Q: The target is a Corynebacterium protein of the haloacid dehalogenase superfamily, subfamily IA: MTALLFDLFGVLLTERTDAGRRRVERAIGADESMWPIYEELRPAYNVGDVSDERFWRQVQFRAGLDPIDIPEAVAADWESTSAEDPAMVALVRELIDARVRLGLLTNIPAGLAKQVRAKHGWIDSFDAVTMSCDIGVAKPDPRAFAVAAAALHAGPKELIYVDADPVNVAAANEAGWKAVLFTGPESVRKVLP

The starting binder is this nanobody: EVQLVESGGGLVQAGGSLRLSCAASGFTFDPLFLTWYRQAPGKEREWVAAIVGDDLLFYADSVKGRFTISRDNSKNTVYLQMNSLKPEDTAVYYCNVRPRGPRKTLRNYWGQGTQVTVSS

Computed backbone of the complex, before any changes:
Amino acid sequence: MTALLFDLFGVLLTERTDAGRRRVERAIGADESMWPIYEELRPAYNVGDVSDERFWRQVQFRAGLDPIDIPEAVAADWESTSAEDPAMVALVRELIDARVRLGLLTNIPAGLAKQVRAKHGWIDSFDAVTMSCDIGVAKPDPRAFAVAAAALHAGPKELIYVDADPVNVAAANEAGWKAVLFTGPESVRKVLP
Amino acid sequence: EVQLVESGGGLVQAGGSLRLSCAASGFTFDPLFLTWYRQAPGKEREWVAAIVGDDLLFYADSVKGRFTISRDNSKNTVYLQMNSLKPEDTAVYYCNVRPRGPRKTLRNYWGQGTQVTVSS
């Protein structure tokens, strides 16, 4: 019986909107020039190499900002990426009712991971939840896909990985996992048995 | 109460071999993700070898072909066989064990480390 492994952001939760980006900018007193710095520093944050405080102090320093309120920065970052995709949550509930094995594999820092799990109770109905901050490894590293699959007790023939990022899809396929690019609920329905 | 105890480190000549062990106690030994890390003085900790599930093996490029990770579930033990050792392998070696935890996630346990010193 095939298990489904889902990415979180851009699949089950929406991606950050332009308004969400402006919210983060306002929270730290920055403009759009913060984002290349944010993206450069984010990988270490996602795997738990740096704390919330160190991550945001590094952003502050690199962007030349006045002292920021780190709890406010963390809150803005989380709130701007926390919205559910209603169609996908509905699909996930259908899959749970059908007793499909479900896993989550997401790149996410520890503070945001805690908040995401608190807000989105349906995550607790998944059979396995694999977060980069918990395992110290992030997509597209082949170890990330392997850990998520092992947590589901799923071999390569028993798993389909669904991710909105073509880099992660390509990496999963190269590592020997069947992976499909997410383009909406229909792209998931097409791979259901 | 979970404990991990590394052993088998020591001083060895370049080209020599060592076998590290990591014995786990205090839980049902069902690790999903087993990793040996190392940390040389003044450097960041880096992964060396990993087992995922029963038999998916991963090696860092710097050790591939020289090091072998294995496990013996009957003894709750993870091994790292290190052959053809180089001075660059000098580091404290840490065992990291990640069994299944609550809320469908993994727990994360570290040993205290064992010193490996390779003389030229």

Where do they meet?

A: Binder residues, numbered sequentially rather than by an antibody scheme, cover a hydrophobic patch around the target's Ile135, Val137 and Val147. CDR3 also reaches a charged edge at the target's Arg117 and Asp127. All structures and binding effects here are computed, not measured.

Q: L32Y replaces a CDR1 leucine that rests on the target's Ala150 and Ala151. Is this mutant expected to be worse at binding than the starting template?

A: Yes, it is predicted to be far worse, with no reliable placement. Tyrosine is probably too bulky to sit against these helical alanines.

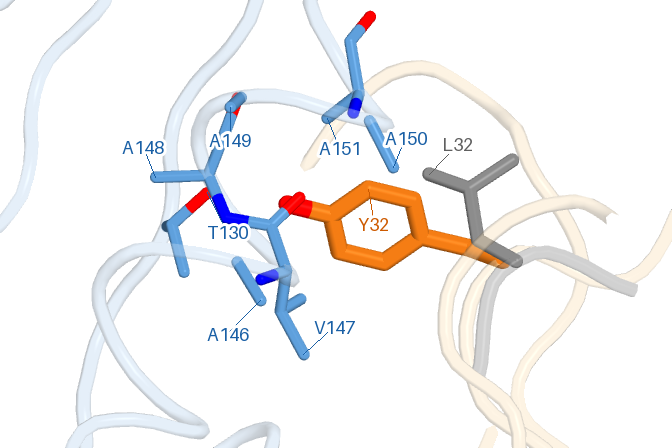
L32Y on the template's pose near target Ala150 and Ala151, with the old side chain gray, the new one orange and target residues blue. Dashes in these pictures mark polar contacts in a single prediction; the text follows the consensus of the predictions, so the two can differ.

Q: In CDR3, Lys104 touches the target's Asp127 and hydrogen-bonds to its backbone at Phe126 and Val129. Is K104A predicted to give the target a stronger partner?

A: No, a much weaker one in the predictions, which settle on no pose. Alanine presumably lacks the reach and positive charge that suit this acidic edge.

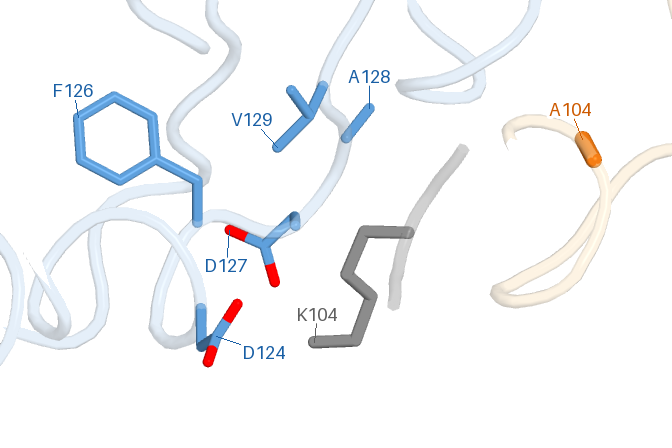
K104A on the template's pose, beside target Phe126, Asp127 and Val129.

Q: F33V/R98L/R100K/K104D changes that lysine along with the binder's Phe33, Arg98 and Arg100. Is it predicted to bind more or less avidly?

A: Phe33 covers target Ile135, Val137 and Val147, Arg98 bonds to the target backbone at Asp134 and Ile135, and Arg100 bonds to target Ala150 and His153. The mutant is expected to bind far less avidly, and its position is uncertain. Lost packing, lost hydrogen bonds and an acid near Asp127 could all contribute.

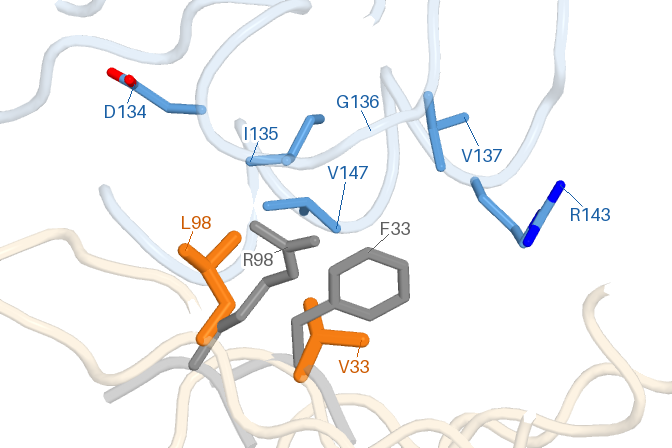
F33V and R98L on the template's pose, with target Asp134, Ile135 and Val147.

Q: The backbone of binder Arg103 bonds to target Arg117, with their positive charges close together. Is R103Y worse than the template?

A: Yes, far worse by computation, and no dependable pose emerges. The contacts don't explain this, since tyrosine could keep a backbone bond while removing the repulsion.

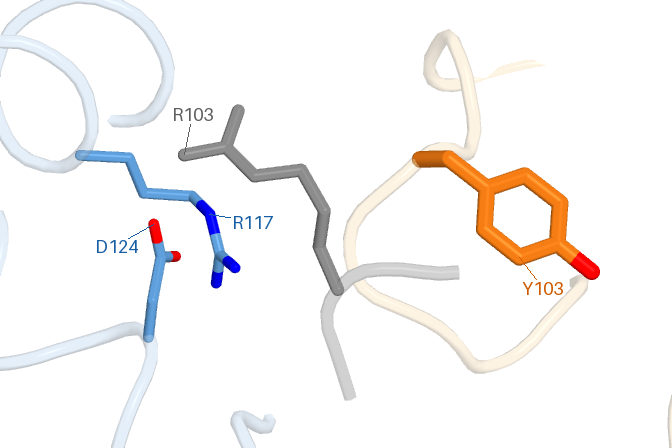
R103Y on the template's pose, near target Arg117 and Asp124.

Q: Leu106 in CDR3 only grazes the target's Ile135 and Val147. Is L106F expected to make a stronger partner?

A: Yes, a stronger one is predicted, and it becomes the template. Phe106 lies against target Thr130, Asp134, Ile135 and Val147. The ring probably fills space that leucine leaves empty, outweighing the loss of Lys104's backbone bond to target Val129.

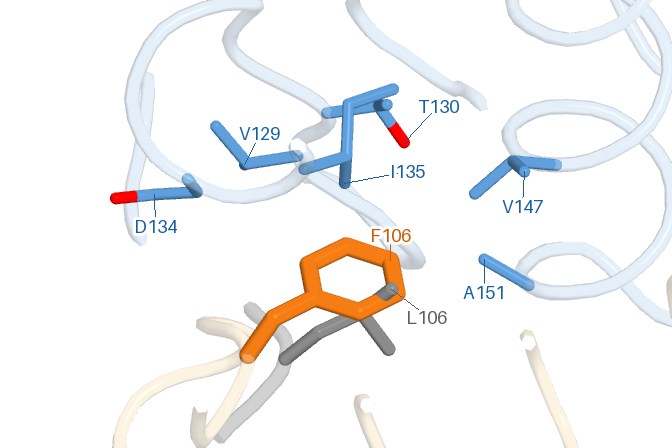
L106F among target Thr130, Asp134, Ile135 and Val147.

Q: After L32G/F58P/R100L/R103S, is the binder predicted to hold on more or less avidly?

A: Phe58 in CDR2 lies on target Pro142, Arg143 and Ala146. Leu32 and Arg100 meet the target around Ala150, and Arg103 now forms a salt bridge with its Asp124. Modelled binding is far less avid, without a clear pose. Shrinking so many contacting side chains probably strips the interface, though no single substitution can be blamed.

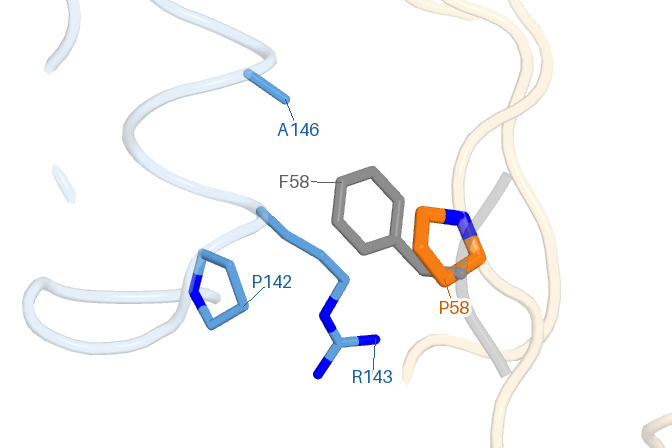
F58P beside target Pro142, Arg143 and Ala146.

Q: L32A alone shortens the leucine on target Ala150 and Ala151. Is it worse than the template?

A: Yes, far worse in the predictions, with no trustworthy placement. As tyrosine also fares badly, the position seems to need an intermediate size.

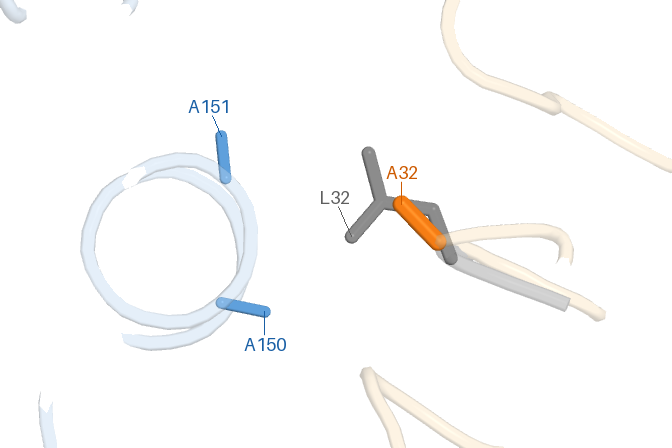
L32A facing target Ala150 and Ala151.

Q: Binder Thr105 just brushes the target's Arg117 and Asp134. Is T105G predicted to give a stronger partner?

A: Yes, it is computed to be stronger and is carried forward. Gly105 itself makes little contact, but Lys104 regains its backbone bond to target Val129, and Arg103 settles against target Arg117 despite their like charges. Lys104's bond to target Asp124 and Phe106's contact with target Asp134 are lost. Glycine's flexibility may let the loop align better with the target strand.

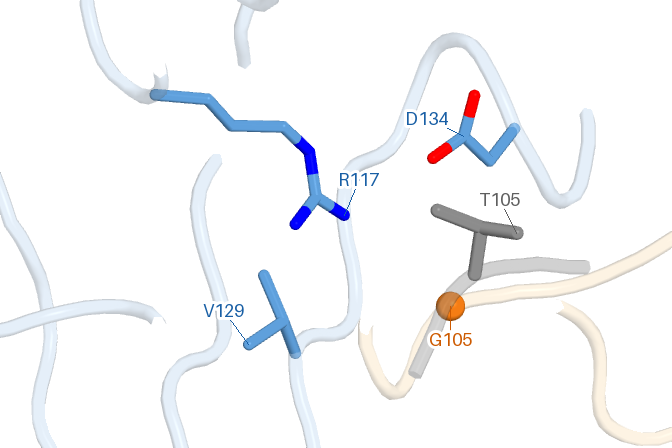
T105G near target Arg117, Val129 and Asp134.

Q: Binder Arg100 now touches and hydrogen-bonds to target His153. After R100W, is modelled binding more or less avid?

A: Apparently neither; predicted binding is about the same, so the template stays. Trp100 contacts target Ala128 and Ala151 and bonds to the latter's backbone, while Arg103 loses hold of target Arg117. The gains and losses may cancel.

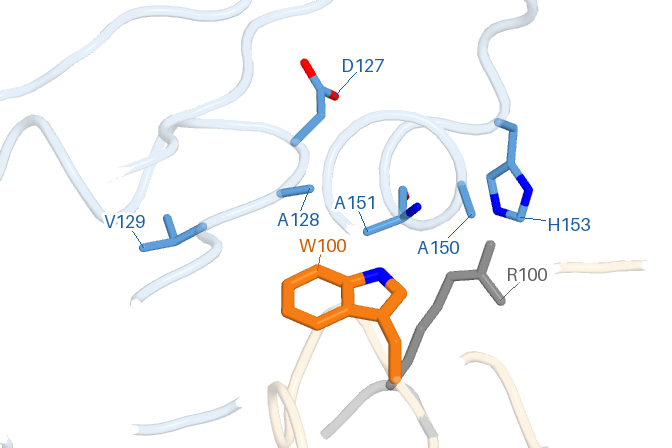
R100W with target Ala128, Ala151 and His153.

Q: Binder Leu32 now rests on target Ala151 alone. Is L32I worse?

A: No, it is equivalent in the predictions, and leucine stays. Ile32 touches target Ala150 instead, which fits a preference for a medium-sized aliphatic side chain.

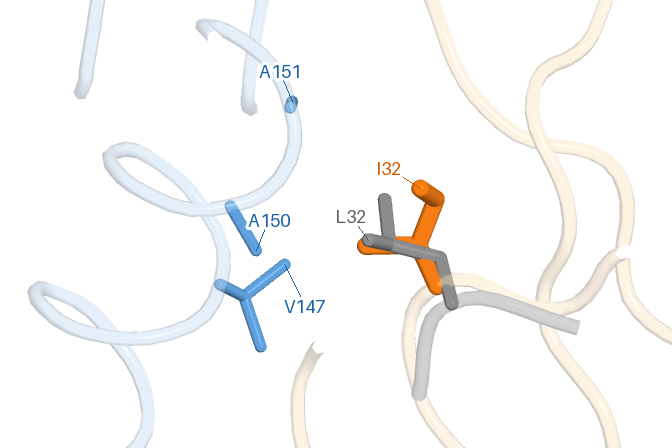
L32I beside target Val147, Ala150 and Ala151.

Q: Is D30V/P99V/R100L/N108G expected to give the target a stronger partner?

A: Of these binder residues, only Arg100 has a steady contact, with target His153. The mutant is predicted to be stronger and becomes the template. Leu100 lies on target Ala128 and Ala151, the other three still make no lasting contact, and Arg103 and Lys104 lose some packing. Leucine plausibly suits those alanines, but changes in loop shape could matter as much.

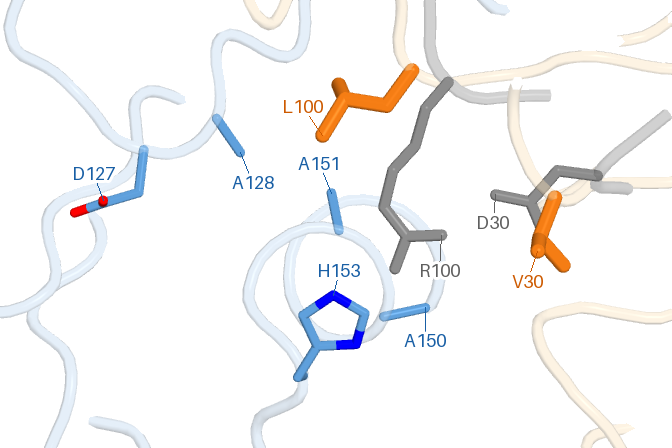
R100L and D30V, with target Ala128, Ala151 and His153.

Q: F33I/F58V/R103K/K104Y replaces the binder's rings that lie on target Val137 and Pro142, and its basic residues facing target Asp124 and Asp127. Is it expected to bind more or less avidly?

A: Far less avidly, the modelling suggests. The binder moves elsewhere, with Ile33 around target Pro71, Val58 on target Asp52 and Val74, and Lys103 and Tyr104 by target Arg26. Together the substitutions probably remove too much of what holds the original pose.

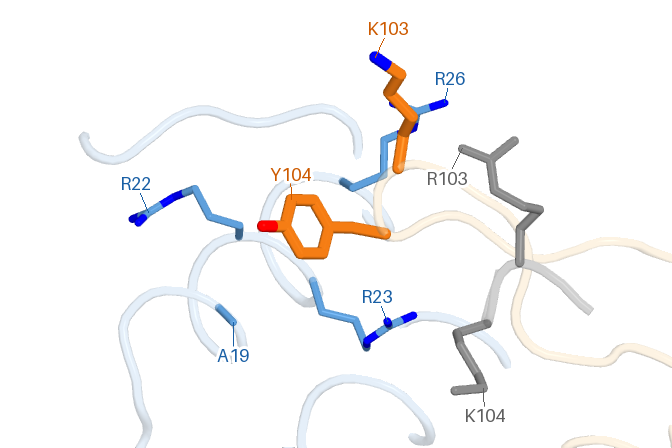
K104Y and R103K, with the template laid onto the mutant's pose near target Ala19, Arg22, Arg23 and Arg26.

Q: Binder Arg98 leans on target Ile135 and bonds to the backbone there and at Asp134. Is R98D worse than the template?

A: Yes, it is expected to be far worse, and cannot be placed reliably. Aspartate is short and cannot donate hydrogen bonds to backbone carbonyls, and Asp134 may also repel it.

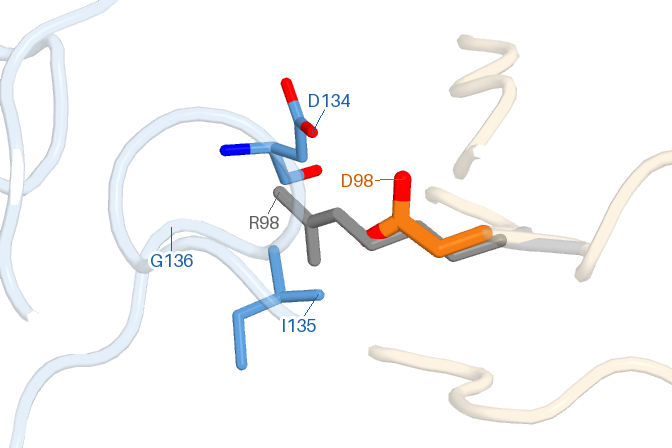
R98D on the template's pose, by target Asp134, Ile135 and Gly136.

Q: Is F33L/F58S/G105R/F106Y predicted to make a stronger partner?

A: Phe33 and Phe58 hold their original contacts, Gly105 skims target Arg117 and Val129, and Phe106 covers target Thr130, Ile135, Val147 and Ala151. The prediction is a much weaker partner. Leu33 keeps only target Val147, and Ser58 only target Arg143. Arg105 brings its charge against Arg117, and Arg103 loses its bonds. Tyr106 gains a hydrogen bond to Thr130, apparently too little to compensate.

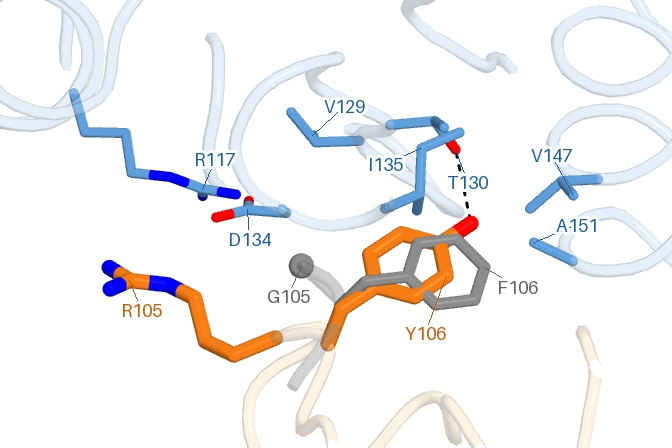
F106Y and G105R with target Arg117, Thr130, Ile135 and Val147.

Q: After L32Q/V52I/G53N/F106K, is predicted binding more or less avid?

A: Leu32 and Phe106 share target Ala151. In CDR2, Val52 sits on target Ala146 and Val147, while Gly53 hardly reaches target Ala150. Computed binding is far less avid, with no settled pose. Burying polar or charged groups on this nonpolar surface is a likely cost, though the effects cannot be separated.

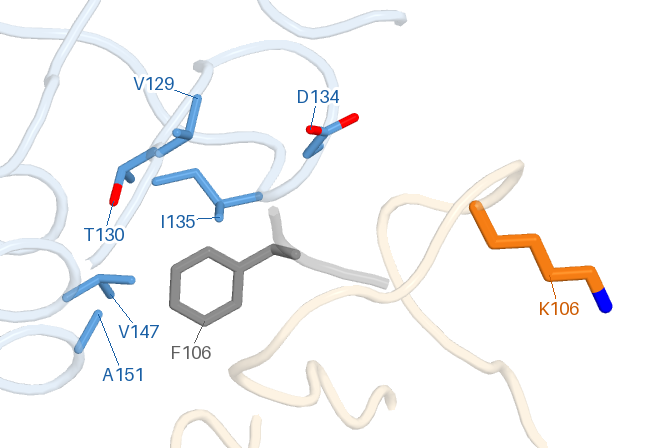
F106K on the template's pose, among target Thr130, Ile135 and Val147.

Q: Is L56I/F58W/L100F/K104Q worse than the template?

A: Leu56 lightly touches target Ala146 and Trp177, and Phe58 spans target Pro142, Arg143 and Ala146. Leu100 meets target Ala128 and Ala151, and Lys104 target Asp127 and Val129. The mutant is predicted to be far worse. Ile56 remains peripheral and Phe100 keeps both alanines, but Trp58 loses Ala146, Gln104 has no stable contact, and Arg103's bonds disappear. Losing the lysine may loosen CDR3, consistent with K104A.

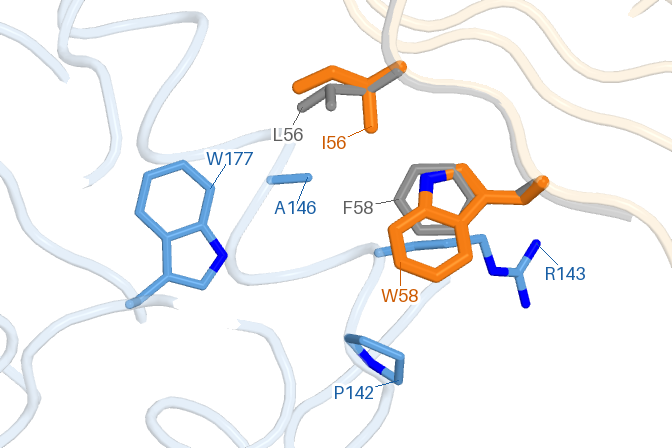
F58W and L56I near target Pro142, Arg143, Ala146 and Trp177.

Q: Which design is best overall?

A: The one carrying D30V/P99V/R100L/T105G/L106F/N108G has a confidently modelled interface and is predicted to bind far better than the start: EVQLVESGGGLVQAGGSLRLSCAASGFTFVPLFLTWYRQAPGKEREWVAAIVGDDLLFYADSVKGRFTISRDNSKNTVYLQMNSLKPEDTAVYYCNVRVLGPRKGFRGYWGQGTQVTVSS

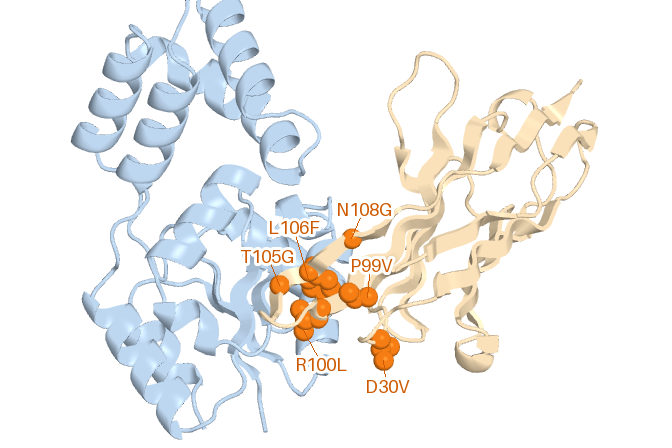
The final complex, with the target pale blue, the binder pale orange and side chains that differ from the start as orange spheres.

Q: What does this target want from a binder?

A: The predictions favor nonpolar cover over the target's Ile135, Val147 and nearby alanines. That means phenylalanine at binder position 106 and leucine or isoleucine at 32. Phe33, Val52, Phe58 and Leu100 extend the cover, though the evidence for them comes from combined substitutions.

They also favor three basic binder residues: Arg98 for the target backbone at Asp134 and Ile135, Arg103 by its Asp124, and Lys104 by its Asp127, with glycine following at 105. They argue against replacing those basic residues, making position 32 tiny or bulky, shrinking the rings at 33 and 58, or putting charge on the hydrophobic patch.